Mutations in a minibinder against a Brevibacillus BC1872 family protein

Target, the BC1872 family protein from Brevibacillus (possibly one domain of it): MTMTEQQIVVTLATKVMGWSKEQIDFLYPAWNPLQNIADAWMIVEKFKTLRETNYLAYLVFYEHIPSSIYAITPRTICDAALEALELVA

Starting binder, a 75-residue minibinder: MSRKEKILLQIIMKFLFKLHDAKEEFLDDVKEVFSDDDDDDLEEKMIEIQAKFDEDKEEAYEEYKEELEEFLKKQ

Here is the predicted structure of the unmutated complex.
Amino acid sequence: MTMTEQQIVVTLATKVMGWSKEQIDFLYPAWNPLQNIADAWMIVEKFKTLRETNYLAYLVFYEHIPSSIYAITPRTICDAALEALELVA
Amino acid sequence: MSRKEKILLQIIMKFLFKLHDAKEEFLDDVKEVFSDDDDDDLEEKMIEIQAKFDEDKEEAYEEYKEELEEFLKKQ
């Protein structure tokens, strides 16, 4: 099933950032890691903290980030995060 | 697992850890470049960061090949 942009953002906000529904309703669409590199990098920083508590998710995330700096975008960071979440599911 | 299989696994895991360490450094460098919006040297920094990462990966691969060749000689 293909996720909408809003579904992707909500999933990342809840499953990666650990935010409540109330926080998400307040923050979206101002917080949007699909569109804003600074927002996307908050996801990267969160995965760095997972090195100690969920090492597999951390590794899968890092492996799916593009190895070319020119291919690293808000979208490709979010895609890597979704891959990591899918493996844990 | 036999002792030889454990040694081979150690060689492979060392290689994978070196690749991961290189990628962590790469992403740290990328973060710094993306954080500095008013740098006139942005393109040059991106090229250098990419080249360093590519070189680190090649170095890890060459070291892995050396260790693997030494392992195979002891057959």

All structures and outcomes here were computed, and none was measured.

Design 1. The binder received p.Phe26Ala + p.Ile47Lys. Phe26, in its first helix, had rested against target Ser67, Ile69 and Ile72, while Ile47, in the second, only grazed target Tyr70. After these mutations, the binder was predicted to bind much more loosely. No reliable bound arrangement emerged. Removing a large ring from two isoleucines plausibly cost hydrophobic contact, but the lysine could also have contributed. The starting binder remained the current lead.

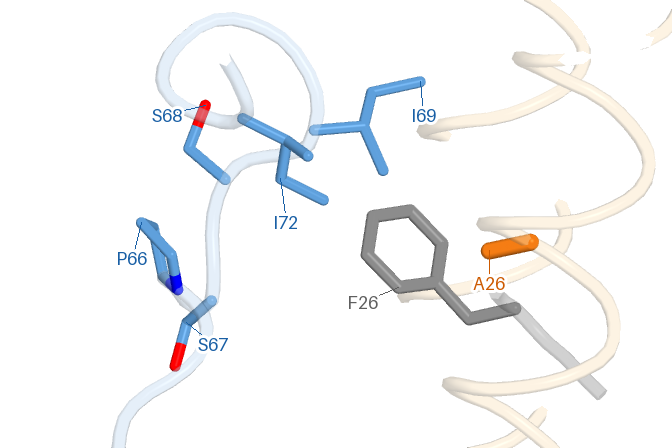
Binder p.Phe26Ala near target Ser67, Ile69 and Ile72, with the old side chain gray, the new one orange and target residues blue. Dashes in these pictures mark polar contacts in a single prediction; only those that persist from model to model count as bonds in the text.

Design 2. This design carried p.Leu19Lys + p.Phe53Val. Leu19, in the first helix, had no lasting target contact, and Phe53, in the second, lay against target Ser67. The variant was expected to lose affinity and was dropped. Lys19 found no steady partner and Val53 scarcely reached Ser67, although binder Lys23 and Lys57 now contacted that serine and Phe26 met target Ser68. Valine may have been too short to cover the target loop, but the mutations were not separated.

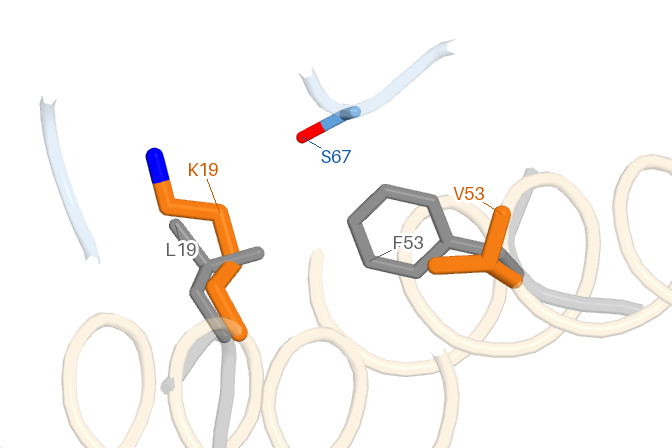
Binder p.Leu19Lys + p.Phe53Val, shown with target Ser67.

Design 3. Next came p.Val30Ala + p.Lys57Met. Val30, in the first helix, had nestled among target Trp41, Ile69 and Ile72, while Lys57, in the second, brushed target Ser67. When introduced into this binder, the pair severely impaired predicted binding and was discarded. The complex could not be modelled with confidence. Alanine may have left a gap in a hydrophobic cluster, though Met57 could not be ruled out as a cause.

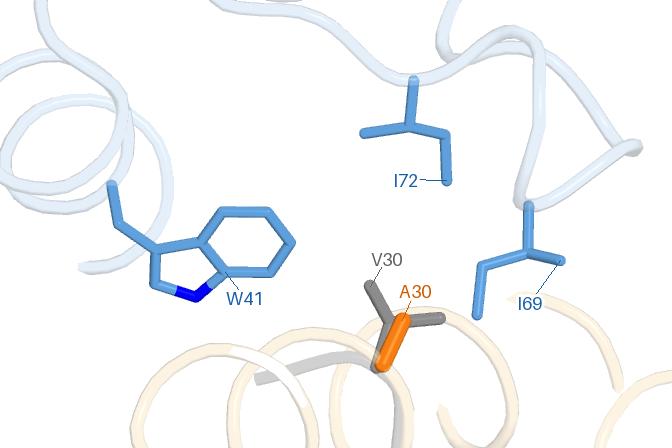
Binder p.Val30Ala laid onto the earlier design's pose, with target Trp41, Ile69 and Ile72.

Design 4. The mutations were p.Glu24Asp + p.Phe53Gln. Glu24, in the first helix, had formed a salt bridge to target Arg51, a hydrogen bond to Tyr58 and a contact with Tyr62; Phe53 had covered target Ser67. There was reason to expect weaker binding, and the lead stood. Asp24 touched and hydrogen-bonded to Tyr62 but no longer reached Arg51 or Tyr58. Gln53 hydrogen-bonded to the Ser67 backbone, and binder Lys23 also met that serine. The shorter acid, the missing ring or both could have explained the decline.

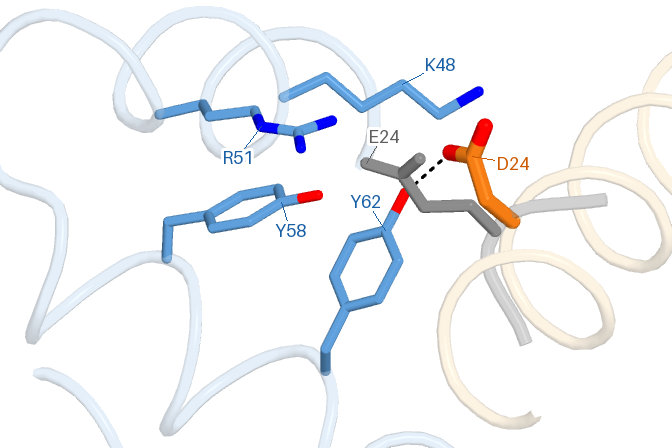
Binder p.Glu24Asp among target Lys48, Arg51, Tyr58 and Tyr62.

Design 5. Here p.Phe26Met + p.Glu32Lys replaced the ring lying on target Ser67, Ile69 and Ile72 and reversed a first-helix charge that had no steady target partner. By prediction, the variant probably bound far less strongly, and it was set aside. It had no dependable docked structure. Methionine is hydrophobic but flexible and lacks a flat face, so it may have supported this binder's fit poorly. The role of Lys32 was unresolved.

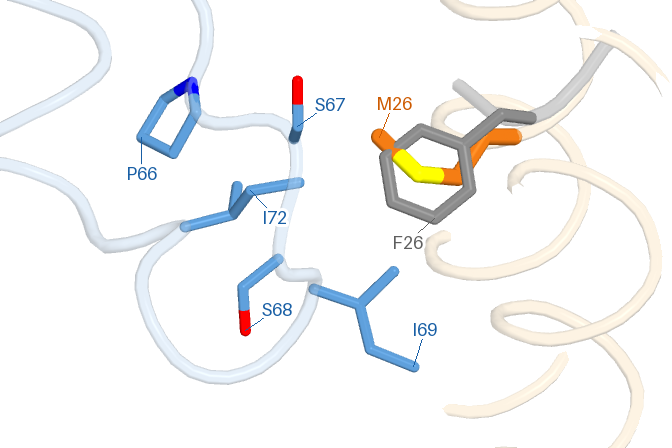
Binder p.Phe26Met beside target Ser67, Ile69 and Ile72.

Design 6. The single mutation p.Phe17Glu altered a first-helix residue that had only skimmed target Tyr55. After it, the modelled binder likely bound more loosely, leaving the lead unchanged. Glu17 and binder Asp21 both formed salt bridges to target Arg51, and Glu24 settled against target Tyr58. Binder His20 moved its hydrogen bond from Tyr58 to Tyr55 and left Tyr62. The new charge pairs apparently did not repay the lost ring and the rearrangement around the tyrosines.

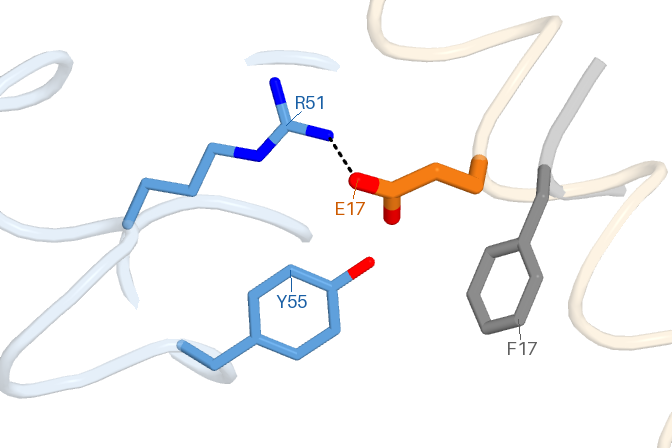
Binder p.Phe17Glu with target Arg51 and Tyr55.

Design 7. The mutation p.Phe26Met was tested alone, again replacing the contact of phenylalanine with target Ser67, Ile69 and Ile72. The variant was predicted to lose much of its affinity and was not kept. Once more, no trustworthy complex was obtained. Methionine was therefore enough to produce a setback like that of design 5, suggesting that the starting interface depended heavily on this ring.

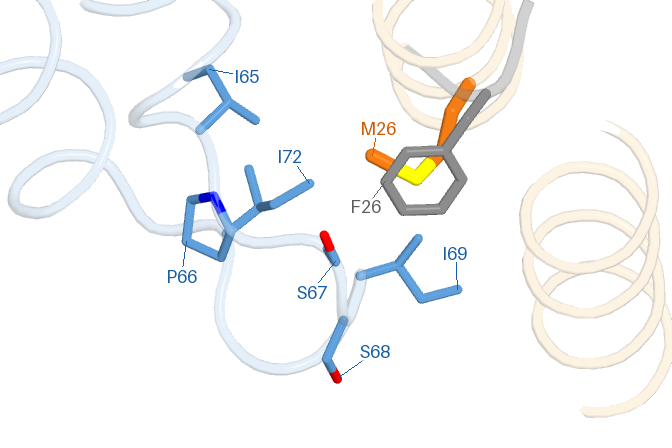
Binder p.Phe26Met alongside target Ile65, Pro66, Ser67, Ser68, Ile69 and Ile72.

Design 8. The mutation p.Phe53Tyr added a hydroxyl to the ring resting on target Ser67. In this binder it had essentially no effect on computed binding, and the lead was retained. Tyr53 lay against the same serine. Together with designs 2 and 4, this was consistent with a preference for an aromatic side chain here, although both of those designs carried a second mutation.

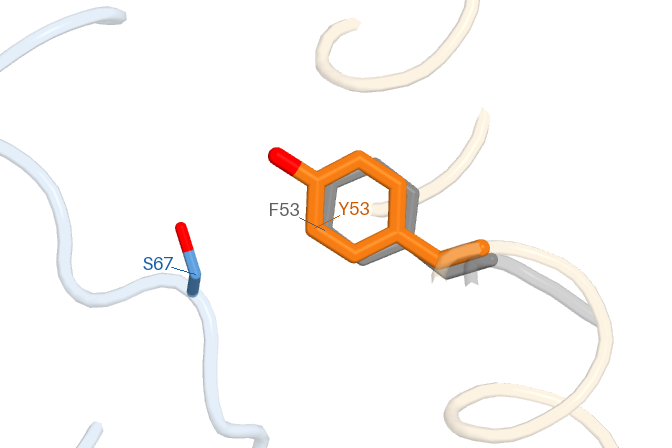
Binder p.Phe53Tyr next to target Ser67.

Design 9. The mutation p.Gln50Ile replaced a second-helix glutamine that had hydrogen-bonded to the backbone of target Ser67 and Ile69. There was reason to expect much weaker binding, so it was rejected. The binder could not be placed reliably. An isoleucine side chain can neither donate nor accept hydrogen bonds, so it probably left the loop's backbone groups without a partner.

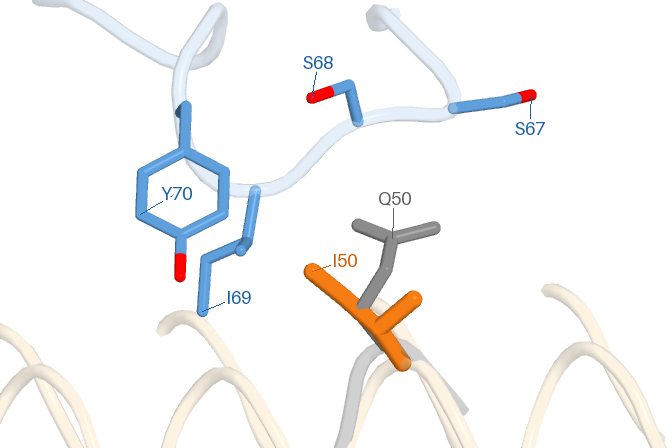
Binder p.Gln50Ile laid onto the earlier design's pose, with target Ser67, Ser68, Ile69 and Tyr70.

Design 10. With p.Glu43Lys, a second-helix residue in marginal contact with target Tyr70 changed from negative to positive. The variant was computed to bind far less strongly and went no further. No credible bound structure was found, and so slight an original contact did not explain the size of the effect.

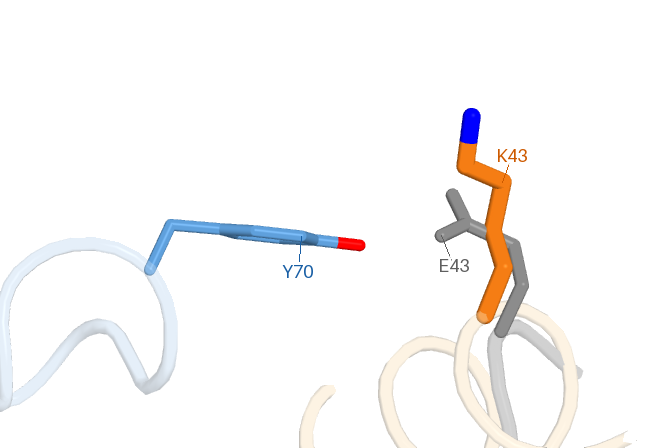
Binder p.Glu43Lys near target Tyr70.

Design 11. Two first-helix residues changed in p.Lys31His + p.Ser35Val. Lys31 had lain against target Trp41 and Glu45, forming a salt bridge with the latter, while Ser35 had no persistent contact. After these mutations, the binder was predicted to bind tighter and became the current lead. His31 gave up the salt bridge but touched and hydrogen-bonded to Trp41, and Val35 met target Ile37, Ala38 and Trp41. Binder Ile49 reached target Ile69, while Phe34 left Trp41. Better coverage of this largely nonpolar patch was a plausible reason, but neither mutation could be credited alone.

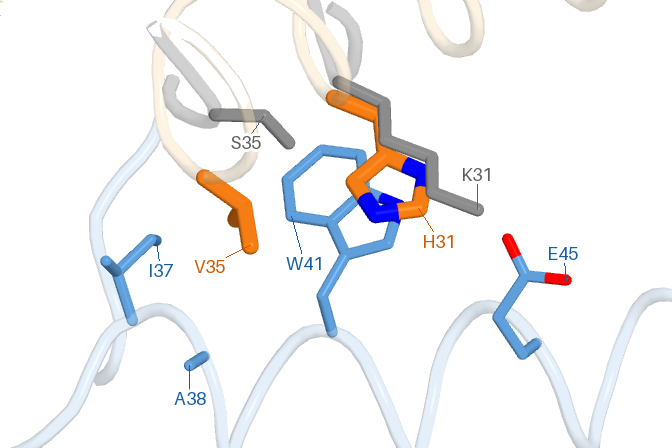
Binder p.Lys31His + p.Ser35Val with target Ile37, Ala38, Trp41 and Glu45.

Design 12. On that lead, p.His20Ala shortened a first-helix residue that had hydrogen-bonded to target Tyr58 and pressed against Tyr58, Leu59 and Tyr62. The variant was expected to gain affinity and took over as the current lead, now carrying three mutations. Ala20 touched only Tyr58, but binder Met13 reached target Tyr55, and Phe17 settled on Arg51 and Tyr55. Binder Glu24 lost its salt bridge to Arg51, Leu27 left Tyr62, and Val30 left Trp41. The smaller side chain may have let the early part of the helix lie closer to the target, outweighing those losses.

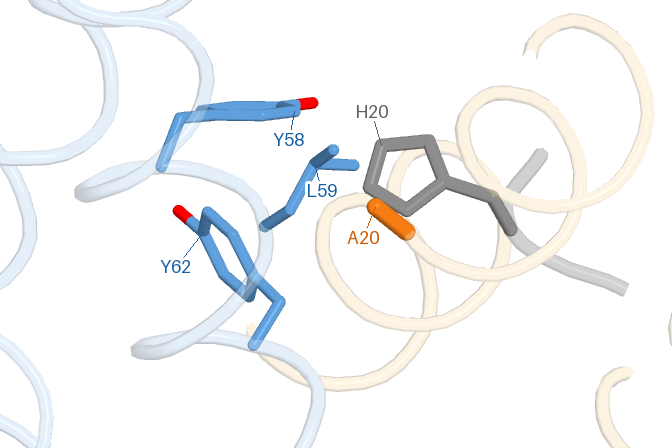
Binder p.His20Ala facing target Tyr58, Leu59 and Tyr62.

Design 13. The mutation p.Phe26Met was made in the new lead, where Phe26 still covered target Ser67, Ile69 and Ile72. In this binder it left predicted binding about the same and was not adopted. Met26 touched only Ile69, and binder Val30 and Phe34 lost contact with Ile72, the latter also with Ile37. Meanwhile binder Leu16 met target Leu59, Lys23 hydrogen-bonded to the Glu63 backbone, and Gln50 lay against Ile69. The contrast with design 7 suggested that the retained mutations had made the interface less dependent on one ring.

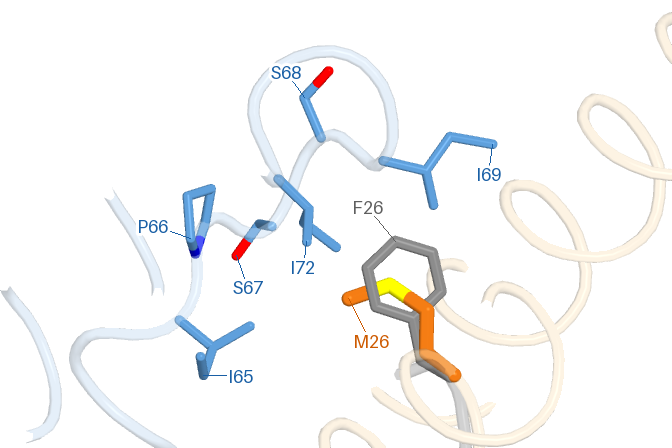
Binder p.Phe26Met with the target stretch from Ile65 to Ile69, and Ile72.

Design 14. The current lead received p.Phe17Glu + p.Leu19Lys. Phe17 now lay against target Arg51, Tyr55, Tyr58 and Leu59, whereas Leu19 still had no steady partner. There was reason to expect far weaker binding, and the pair was dropped. Glu17 kept only Tyr55, to which it hydrogen-bonded, and Lys19 formed a salt bridge to target Glu63. Binder Phe34 regained Trp41, but Asp21 lost its hydrogen bond to Tyr58 and Lys23 left Ser67. Loss of the ring's broad contact was a possible cause, though this design alone could not establish it.

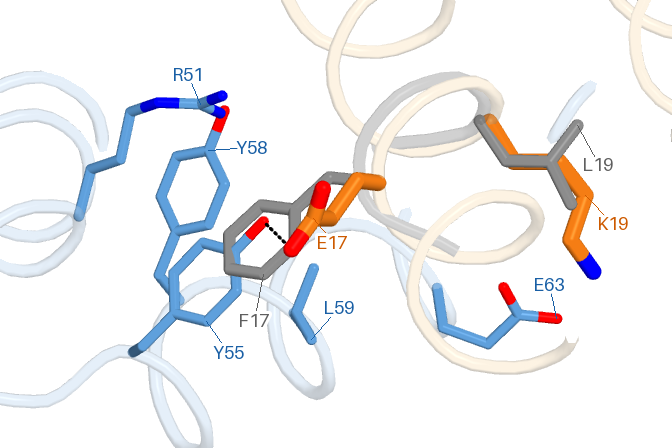
Binder p.Phe17Glu + p.Leu19Lys with target Arg51, Tyr55, Tyr58, Leu59 and Glu63.

Design 15. The mutation p.Phe17Glu alone removed the same ring from target Arg51, Tyr55, Tyr58 and Leu59. According to the prediction, the variant probably bound less strongly, so the lead held. Glu17 again touched and hydrogen-bonded to Tyr55 only. Binder Lys23 gained a hydrogen bond to the Glu63 backbone but left Ser67, Asp21 lost its bond to Tyr58, and Phe34 left Ile72. As in design 6, a carboxylate seemed a poor substitute for a hydrophobic ring on this tyrosine-rich surface.

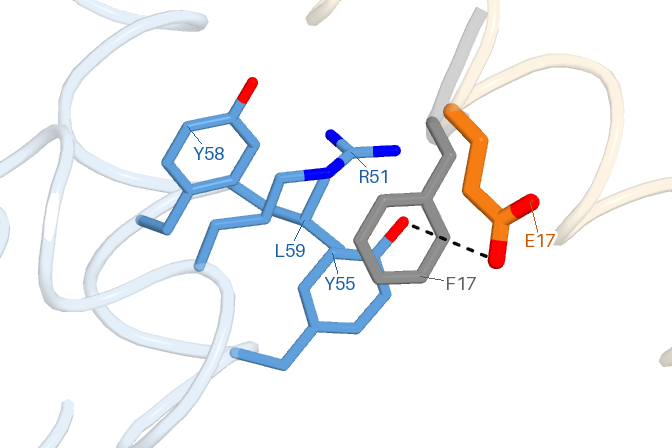
Binder p.Phe17Glu among target Arg51, Tyr55, Tyr58 and Leu59.

Design 16. The mutation p.Leu19Lys alone placed a charge where leucine had made no steady target contact. After it, the binder was predicted to bind about as before, and it was not carried forward. Lys19 paired with target Glu63, binder Leu16 met Leu59, and Phe34 left Ile72. A salt bridge at the rim may have gained little over contact with water. Glu17 thus appeared to be the main liability in design 14, although the contacts did not explain why the pair fared worse than Glu17 alone.

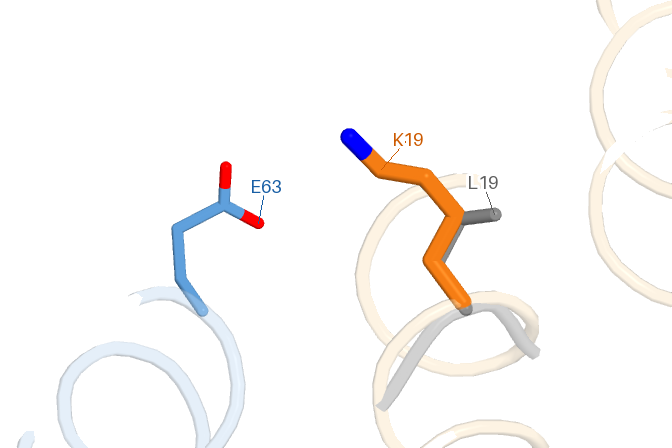
Binder p.Leu19Lys beside target Glu63.

The best overall was design 12, carrying p.His20Ala + p.Lys31His + p.Ser35Val. Its interface was confidently modelled, and its predicted binding was far better than that of the starting binder.

Final sequence: MSRKEKILLQIIMKFLFKLADAKEEFLDDVHEVFVDDDDDDLEEKMIEIQAKFDEDKEEAYEEYKEELEEFLKKQ

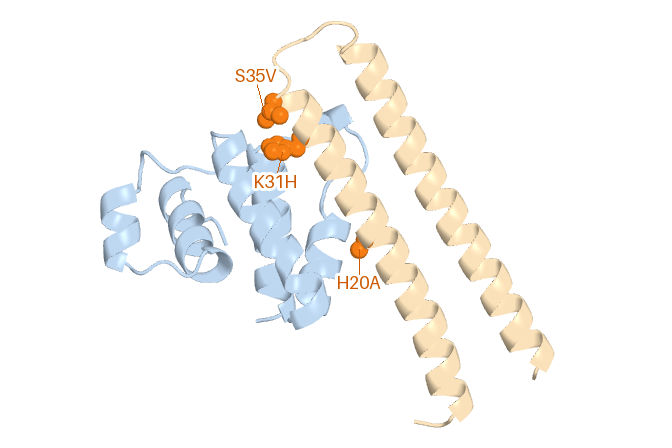
The whole final complex, with the target pale blue, the binder pale orange and side chains that differ from the start as orange spheres.

Against this target, the predictions favored hydrophobic coverage of two patches. On the surface formed by target Arg51, Tyr55, Tyr58 and Leu59, they favored a ring at binder position 17 and a small residue at 20, with Met13 alongside. On the patch around target Ile37, Trp41, Ile69 and Ile72, the best design used Phe26, Leu27, Val30, Phe34 and Met46; methionine at 26 was tolerated only in the improved binder. His31 and Val35 were favored as a pair, although the Val35 contacts did not persist in the final model.

At the target loop, the predictions favored Gln50 for hydrogen bonds to the Ser67 and Ile69 backbone, and either phenylalanine or tyrosine at binder position 53. Binder Lys23 bonded to the backbone of target Tyr62 and Ile65, while Asp21, Glu24 and Asp28 met target Arg51, Tyr58 and Lys48, though none of these was tested alone. The predictions argued against glutamate at 17, isoleucine at 50 and lysine at 43, and less conclusively against shortening 24, 26, 30 or 53. They did not reward giving up a hydrophobic side chain merely to add a salt bridge.